The target is a winged helix-turn-helix transcriptional regulator from Sulfolobaceae.

Target sequence: MSSNSFDELPCSAKLVYKILEFYGPMTFSQLRNQTKLPTSTLRQALRVLKENGMINAGICLEDIRSRIYSLTECIELAKDV

Starting antibody Fv, numbered sequentially along each chain: VH: QVQLVQSGAEVKKPGSSVKVSCKASGGTSTSRSFSWVRQAPGQGLEWMGWIWHDIGLTNYAQKFQGRVIITADESSNTAYMELNSLKSEDTAVYYCAKYVRIRVIEGGRPTYEQELIWGQGTMVTVSS VL: DIVLTQTPLSLPVSLGDQASISCRSSQSPLDKDIIPLHHWYLQKPGQSPKLLIYKTHNRASGVPDRFSGSGSGTDFTLKISRVEAEDLGVYFCSQTGILEGWTFGAGTKLELK

Folding the sequences together gives this model.
Amino acid sequence: MSSNSFDELPCSAKLVYKILEFYGPMTFSQLRNQTKLPTSTLRQALRVLKENGMINAGICLEDIRSRIYSLTECIELAKDV
Amino acid sequence: QVQLVQSGAEVKKPGSSVKVSCKASGGTSTSRSFSWVRQAPGQGLEWMGWIWHDIGLTNYAQKFQGRVIITADESSNTAYMELNSLKSEDTAVYYCAKYVRIRVIEGGRPTYEQELIWGQGTMVTVSS
Amino acid sequence: DIVLTQTPLSLPVSLGDQASISCRSSQSPLDKDIIPLHHWYLQKPGQSPKLLIYKTHNRASGVPDRFSGSGSGTDFTLKISRVEAEDLGVYFCSQTGILEGWTFGAGTKLELK
């Protein structure tokens, strides 16, 4: 993906992306707590990120009714050598 | 490799201000976050604040709220920390620090390698 | 405000000893939705701090495997299996969050007996 696809995201989606980058995988409840977003806004942000291939949703092993969201591992930053 | 180079030492009078710069060079990090930490002689580390330019977040420790201004110049990859109304207890080494997230491992699981890099420090001495 | 309490504040050792440093956070773990990020740093005299352990148990690049971190909730531990001369200095624990900022413990000086 080009660097412009992050910059074109809605503000709520940018925030969710950076929270997942900073903390790692999170449940919906954890994301709501950390982002302070209303539920509908958080759902929309997650949908946008999923449609752009930027996150995955998996099953939380500790509570199978919960989803755990993570950044897609395909994103590569420039290496520091 | 990414390096943080800070501006040189300063001697200031009480009541004045200081502005320390921190330039990131080398590497191709896209992270636009910078943190500022100080350490008075013989003392521990004290967080002052940070800027997360990507999401428009600037956050200051309560102790420094109203006296510190942290900014970044994206085009020069440089962060600035300005501390106003200086007092003798502001005598300290001032560090900038930056998270750099690098690396996806080919042929296996992706692995994040995190580095928190620190500048060399800037001594600010406040004396009458 | 979050307070990190390190124990001990001074840890005299002989080379080759095991060393253990504890860090306790005042932040309550009562809300399962709070995820504090806990890190360890080493600062040698006249140097900038260097990251040792991030996210409780992950060694930073170039950190030898004699260093290990553990913990959960409010209690965190750094262990050195066999202390070497290069390990001497002041160890700081820290806790970070995007909205909370950065908190440091007071430091633990690892020094020769």

All structures and changes in binding described here are computed, not measured.

Heavy-chain Asp54Ser with Tyr112Trp is predicted to impair binding severely relative to the starting design, which serves as the baseline. Asp54, in CDR-H2, packs against target Lys18 and forms a salt bridge with it, while Tyr112, in CDR-H3, only grazes target Leu71 and Glu73. Serine removes the charge, and tryptophan adds bulk at a marginal contact. The mutant cannot be placed reliably on the target, and this pair alone does not show how the damage is divided.

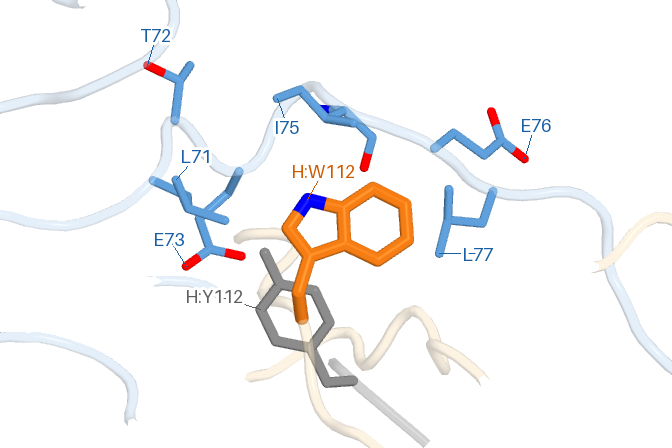
Heavy-chain Tyr112Trp overlaid on the earlier pose near target Leu71, Glu73 and Glu76, with the old side chain gray, the new one orange and target residues blue. Each close-up shows one of several predicted models, with close polar atoms joined by dashes; the description keeps to bonds found in a majority of the models.

Here heavy-chain Asp54Ser is examined alone. Predicted binding is diminished, though less than with the double mutant. No dependable pose emerges, but a short, neutral serine cannot replace the salt bridge to target Lys18, which is the likely cause. The milder loss suggests that Tyr112Trp adds a penalty of its own, at least alongside Ser54. Asp54 is retained.

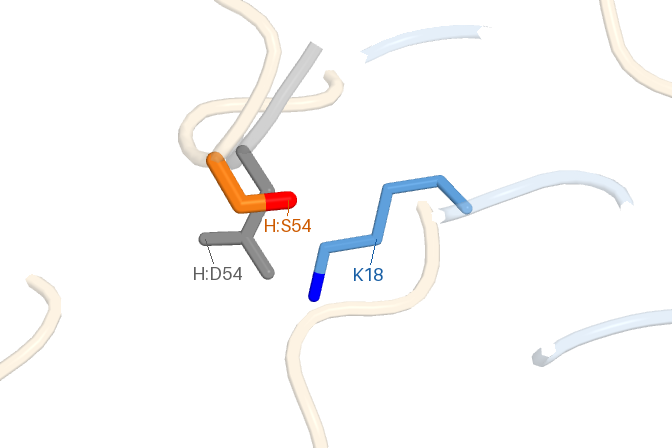
Heavy-chain Asp54Ser beside target Lys18.

With light-chain Ile35Asp in place, the antibody is expected to bind less well. Ile35, in CDR-L1, rests against target Tyr23, Met26 and Gln30. The mutant's pose is uncertain, but a carboxylate would be costly to shield from water beside an aromatic ring and a methionine, with no positive partner among these residues. The baseline is unchanged.

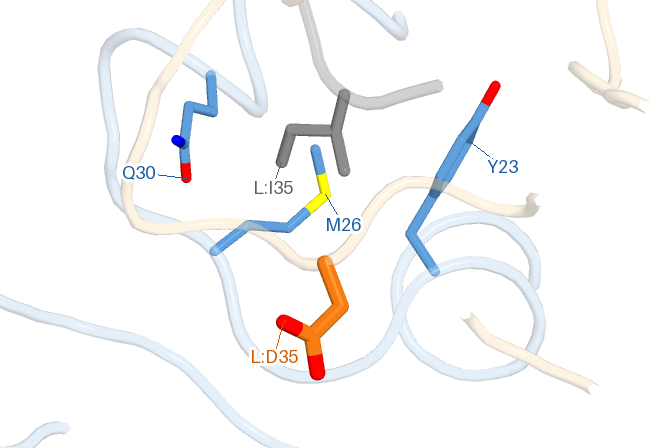
Light-chain Ile35Asp overlaid on the earlier pose, with target Tyr23, Met26 and Gln30.

Light-chain Leu37Asp with Ile98Leu is a probable impairment in the model. Leu37, in CDR-L1, lies against target Phe22 and Tyr23. Ile98, in CDR-L3, covers the same rings and target Ile19, and its backbone hydrogen-bonds to Tyr23. Aspartate brings charge to this hydrophobic patch, whereas leucine changes only the branching of the side chain. The charge is the more obvious suspect, but without a reliable pose or single mutants, neither mutation can be blamed individually. Both are discarded.

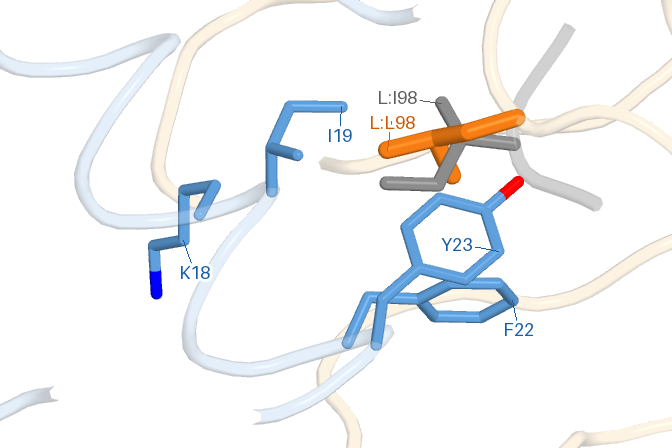
Light-chain Ile98Leu with target Lys18, Ile19, Phe22 and Tyr23.

The next mutant carries heavy-chain Ile102Leu. Predicted binding is essentially unaffected. Ile102, in CDR-H3, has no consistent contact with the target, and leucine merely brushes target Lys79. Elsewhere, heavy-chain Arg103 comes to rest on target Ile75, and light-chain Lys55 gains a hydrogen bond to the backbone of target Tyr23. These additions bring no evident benefit, so the starting design remains the baseline.

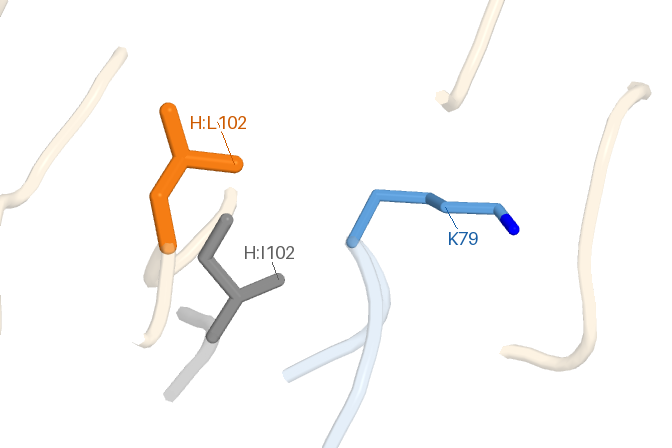
Heavy-chain Ile102Leu near target Lys79, with the earlier antibody overlaid on the new pose.

With light-chain Ile35Tyr and Gly97Phe, modelled binding is weaker. Ile35 already sits against target Tyr23, Met26 and Gln30, and Gly97, in CDR-L3, just reaches target Phe22 and Tyr23. Large rings at these positions may crowd the patch, and replacing glycine may also restrict the loop's backbone. The mutant has no trustworthy pose against which to check either explanation, and it is set aside.

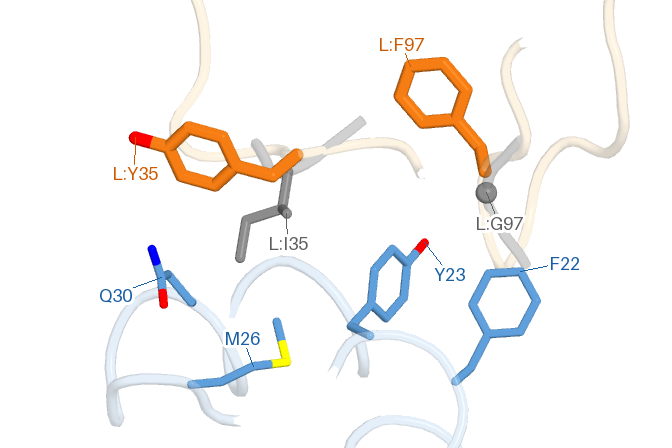
Light-chain Ile35Tyr and Gly97Phe overlaid on the earlier pose, with target Phe22, Tyr23, Met26 and Gln30.

Light-chain Leu99Trp yields a predicted improvement. Leu99, in CDR-L3, makes only glancing contact with target Gln34 and Lys36, whereas tryptophan forms a hydrogen bond to the backbone of Gln34. The indole reaches farther and carries an NH donor that leucine lacks, which plausibly accounts for the gain even though heavy-chain Ile55 loses its packing on target Leu15. This mutant becomes the baseline.

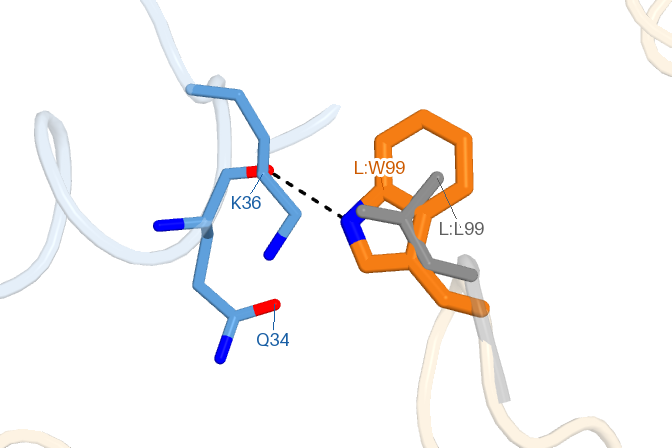
Light-chain Leu99Trp beside target Gln34 and Lys36.

Here heavy-chain Ser31Asn and light-chain Lys55Arg are examined together. Computed binding is about the same. In CDR-H1, Asn31 skims target Lys18 and Glu21 just as serine does. In CDR-L2, Lys55 hydrogen-bonds to the backbone of target Tyr23, and arginine, with its broader array of donors, also reaches the backbone of Phe22. Heavy-chain Ile55 regains target Leu15, but light-chain Asp33 loses its backbone hydrogen bond to target Asn33. The changes may offset one another, and neither mutation is kept.

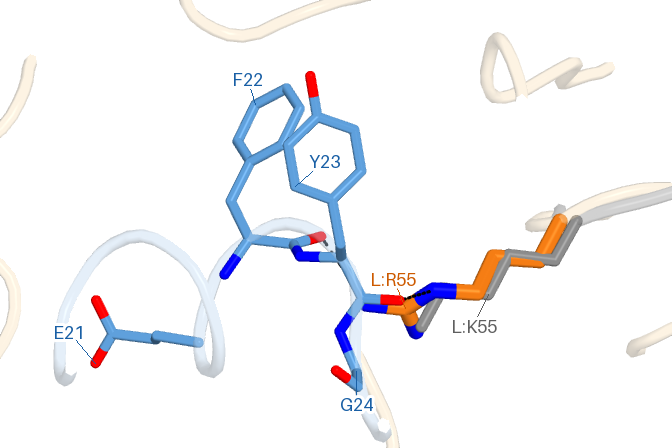
Light-chain Lys55Arg with target Glu21, Phe22, Tyr23 and Gly24.

With light-chain Leu37Tyr in place, the antibody is predicted to bind worse. Leucine contacts both target Phe22 and Tyr23, but tyrosine keeps only Tyr23, and the pose shifts. Heavy-chain Ile55 picks up target Phe6, while heavy-chain Asp54 ends up near the like charge of target Glu21 and light-chain Asp33 loses its bond to target Asn33. Taken with the Leu37Asp double mutant, this suggests that the position suits a compact aliphatic side chain. Leu37 stays.

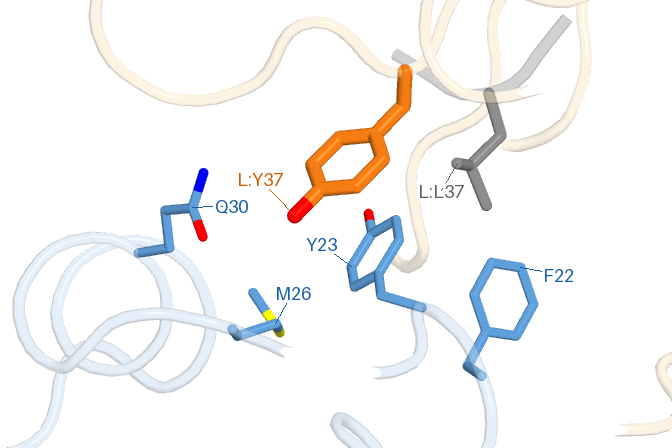
Light-chain Leu37Tyr with target Phe22, Tyr23, Met26 and Gln30.

Light-chain Ile35Val with Trp99Ile is a predicted impairment. The shorter valine no longer holds onto target Tyr23, Met26 and Gln30, and isoleucine at position 99 has no side-chain donor for the backbone of target Gln34. Neither new residue keeps a stable contact, and the return of heavy-chain Ile55 to target Leu15 does not compensate. The result agrees with a useful role for Trp99, although it does not separate the mutations. The baseline stands.

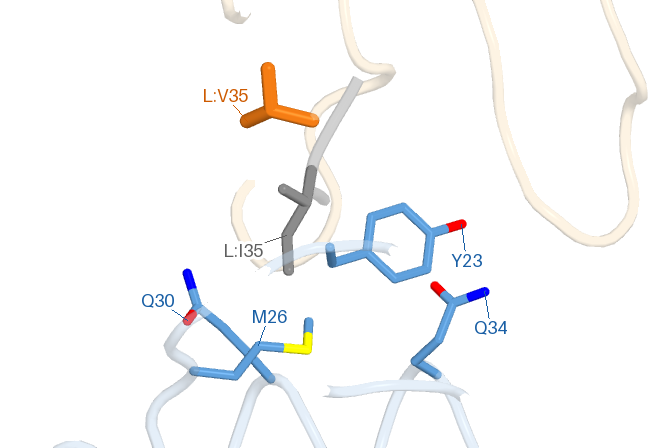
Light-chain Ile35Val with target Tyr23, Met26, Gln30 and Gln34.

The next mutant combines light-chain Gly97Arg and Trp99Tyr. Predicted binding is greatly diminished, and no convincing pose is found. Arginine puts a long, charged side chain where glycine lies at the edge of target Phe22 and Tyr23. Tyrosine remains aromatic, but its donor sits differently from that of tryptophan and may miss the backbone of target Gln34. Either mutation could be responsible, and both are dropped.

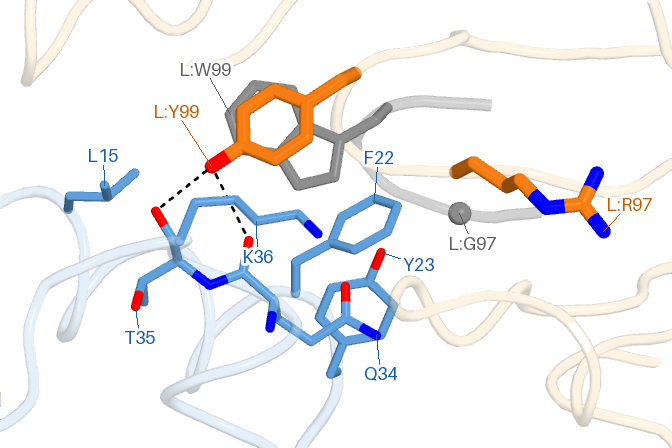
Light-chain Gly97Arg and Trp99Tyr with target Leu15, Phe22, Tyr23, Gln34 and Lys36.

With light-chain Ile35Val and Ile98Phe, the antibody is expected to bind better. Phe98 preserves the packing on target Ile19, Phe22 and Tyr23 and the backbone hydrogen bond to Tyr23, and extends to Leu15 and Lys18. The larger ring thus appears to cover more of the nonpolar face of this helix. Val35 gives up target Met26 and Gln30 and only grazes Tyr23, but the pose shifts and neighboring light-chain Ile34 settles against target Tyr23 and Gln34. Light-chain Asp33 loses its bond to target Asn33. Neither mutation is isolated here, and both join Trp99 in the new baseline.

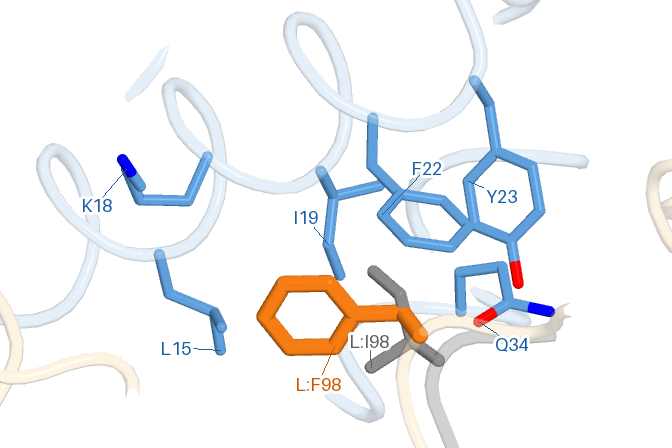
Light-chain Ile98Phe with target Leu15, Lys18, Ile19, Phe22, Tyr23 and Gln34.

Heavy-chain Gln114His with the light-chain reversion Val35Ile makes no appreciable predicted difference. Gln114, in CDR-H3, hydrogen-bonds to the backbone of target Glu21, while histidine makes no lasting contact. Ile35 recovers target Tyr23, Met26 and Gln30 as light-chain Ile34 withdraws from Tyr23 and Gln34, suggesting that these neighbors can stand in for each other. In the shifted pose, light-chain Asp33 meets target Ser29, and heavy-chain Arg101 loses its salt bridge to Glu21. The baseline is retained.

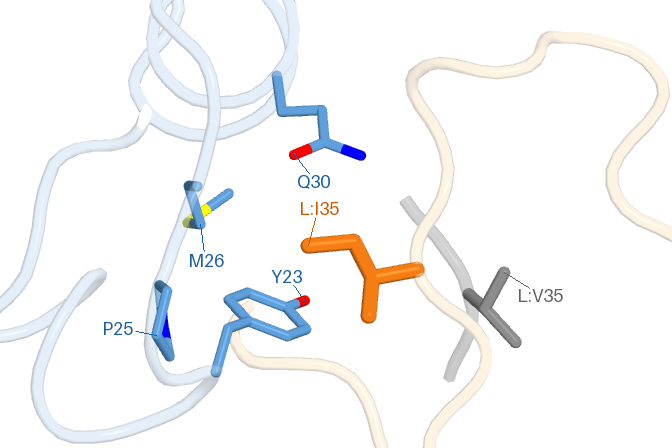
Light-chain Val35Ile with target Tyr23, Pro25, Met26 and Gln30.

Here heavy-chain Ser33Tyr is examined. Modelled binding is little affected. Neither serine nor the much larger tyrosine engages the target consistently from this CDR-H1 position. The pose moves and the salt bridge between heavy-chain Arg101 and target Glu21 is again lost without a clear penalty, so that pairing appears dispensable. Ser33 is kept.

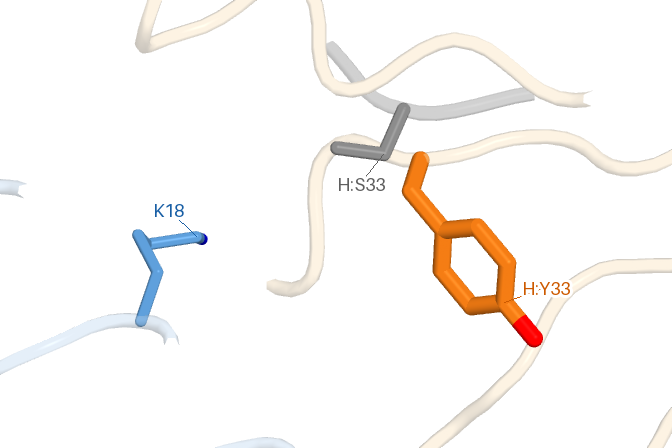
Heavy-chain Ser33Tyr near target Lys18.

With light-chain Ile34His in place, the antibody is expected to bind about equally well. Ile34, in CDR-L1, packs against target Tyr23, Met26, Gln30 and Gln34, whereas the more polar histidine only brushes Asn33 and Gln34. As the pose adjusts, light-chain Asp33 reaches target Ser29 and light-chain Lys55 bonds to the backbone of Tyr23. These gains may compensate, but the contacts do not fully explain why losing so much packing costs so little. The mutation is not adopted.

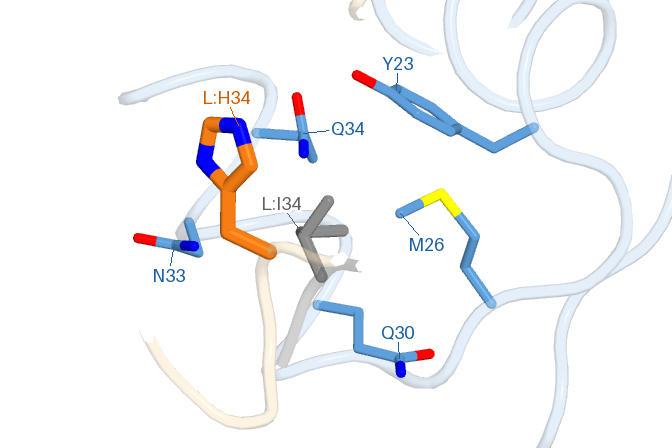
Light-chain Ile34His with target Tyr23, Met26, Gln30, Asn33 and Gln34.

Heavy-chain Thr30Lys with light-chain Val35Ile is neutral in the prediction. Neither residue at position 30, in CDR-H1, holds a contact with the target. The pose shifts, Ile35 again takes up target Tyr23, Met26 and Gln30 while light-chain Ile34 releases Tyr23 and Gln34, and heavy-chain Arg32 loses its salt bridge to target Asp7. Since restoring Ile35 is tolerated in both pairings, Phe98 is the likelier source of the earlier gain, though neither reversion is made alone. The baseline is unchanged.

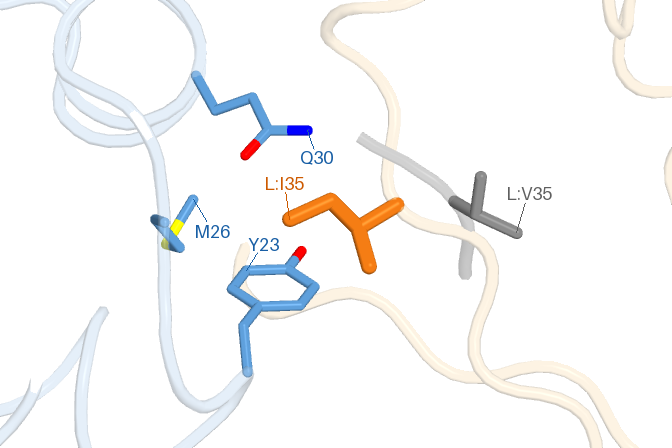
Light-chain Val35Ile with target Tyr23, Met26 and Gln30.

The next mutant pairs heavy-chain Trp52Asp with light-chain Gly97Ser. Predicted binding is largely unaffected. Trp52, in CDR-H2, packs on target Lys18 and Phe22. Aspartate exchanges this for a salt bridge to Lys18, at the price of sitting near the negative charge of target Glu21. The pose shifts, and heavy-chain Trp50 also leaves Phe22, so the new ion pair may just balance the losses. Ser97 grazes target Phe22 and Tyr23 as glycine does, consistent with room for a small side chain. Neither mutation is carried forward.

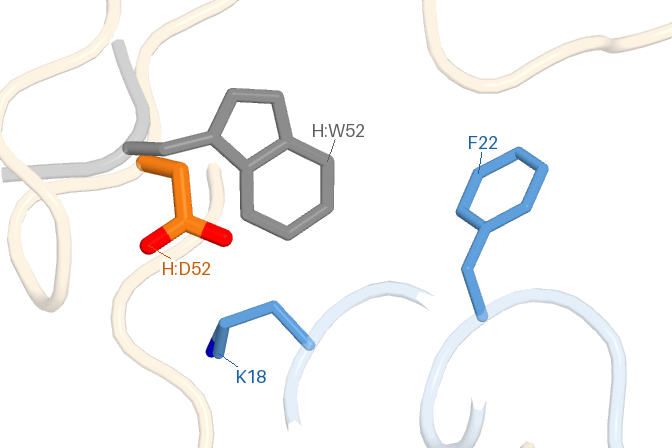
Heavy-chain Trp52Asp with target Lys18 and Phe22.

With heavy-chain Ser29Lys and light-chain Ile34Pro, computed binding stays about level. Position 29, in CDR-H1, makes no persistent contact as either serine or lysine. Proline retains the packing of Ile34 on target Tyr23, Met26, Gln30 and Gln34, so its compact nonpolar ring seems an adequate substitute. Light-chain Asp33 adds a hydrogen bond to target Gln30 and a backbone bond to Asn33, without a net advantage. The baseline is kept.

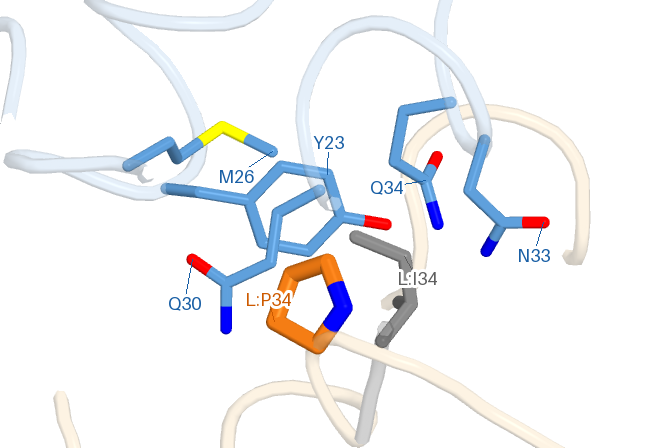
Light-chain Ile34Pro with target Tyr23, Met26, Gln30, Asn33 and Gln34.

The best design overall carries light-chain Ile35Val, Ile98Phe and Leu99Trp, with the heavy chain unaltered. It is predicted to bind far better than the starting design, and its modelled interface is of moderate confidence.

Final sequence: VH: QVQLVQSGAEVKKPGSSVKVSCKASGGTSTSRSFSWVRQAPGQGLEWMGWIWHDIGLTNYAQKFQGRVIITADESSNTAYMELNSLKSEDTAVYYCAKYVRIRVIEGGRPTYEQELIWGQGTMVTVSS VL: DIVLTQTPLSLPVSLGDQASISCRSSQSPLDKDIVPLHHWYLQKPGQSPKLLIYKTHNRASGVPDRFSGSGSGTDFTLKISRVEAEDLGVYFCSQTGFWEGWTFGAGTKLELK

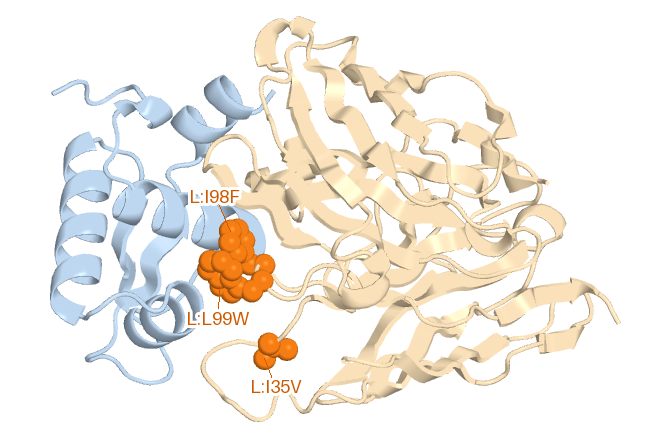
The whole final complex, with the target pale blue, the antibody pale orange and the side chains that differ from the start as orange spheres.

The predictions favor a binder that covers the target helix bearing Leu15, Lys18, Ile19, Phe22 and Tyr23 with well-fitted nonpolar side chains. On the light chain, this means phenylalanine at 98 to span that face, leucine at 37 against Phe22 and Tyr23, and tryptophan at 99 to pack on Leu15 and donate a hydrogen bond to the backbone of Gln34. A modest nonpolar residue at light-chain 34 or 35 covers target Tyr23, Met26 and Gln30, with some latitude in how this is done. On the heavy chain, the predictions favor aspartate at 54 to pair with target Lys18. Heavy-chain Trp50 and Trp52 add packing on Phe22, but this packing, like the salt bridges to target Asp7 and Glu21, can be lost with little net predicted cost.

The predictions disfavor removing the charge of heavy-chain Asp54, placing aspartate at light-chain 35, or enlarging light-chain Leu37 to tyrosine. On the weaker evidence of double mutants, they also argue against aspartate at light-chain 37, large side chains at light-chain 35 and 97, replacing light-chain Trp99, and tryptophan at heavy-chain 112. The mutations tried at heavy-chain 29, 30, 31, 33 and 102, which lie at or beyond the rim of the interface, offer no predicted gain.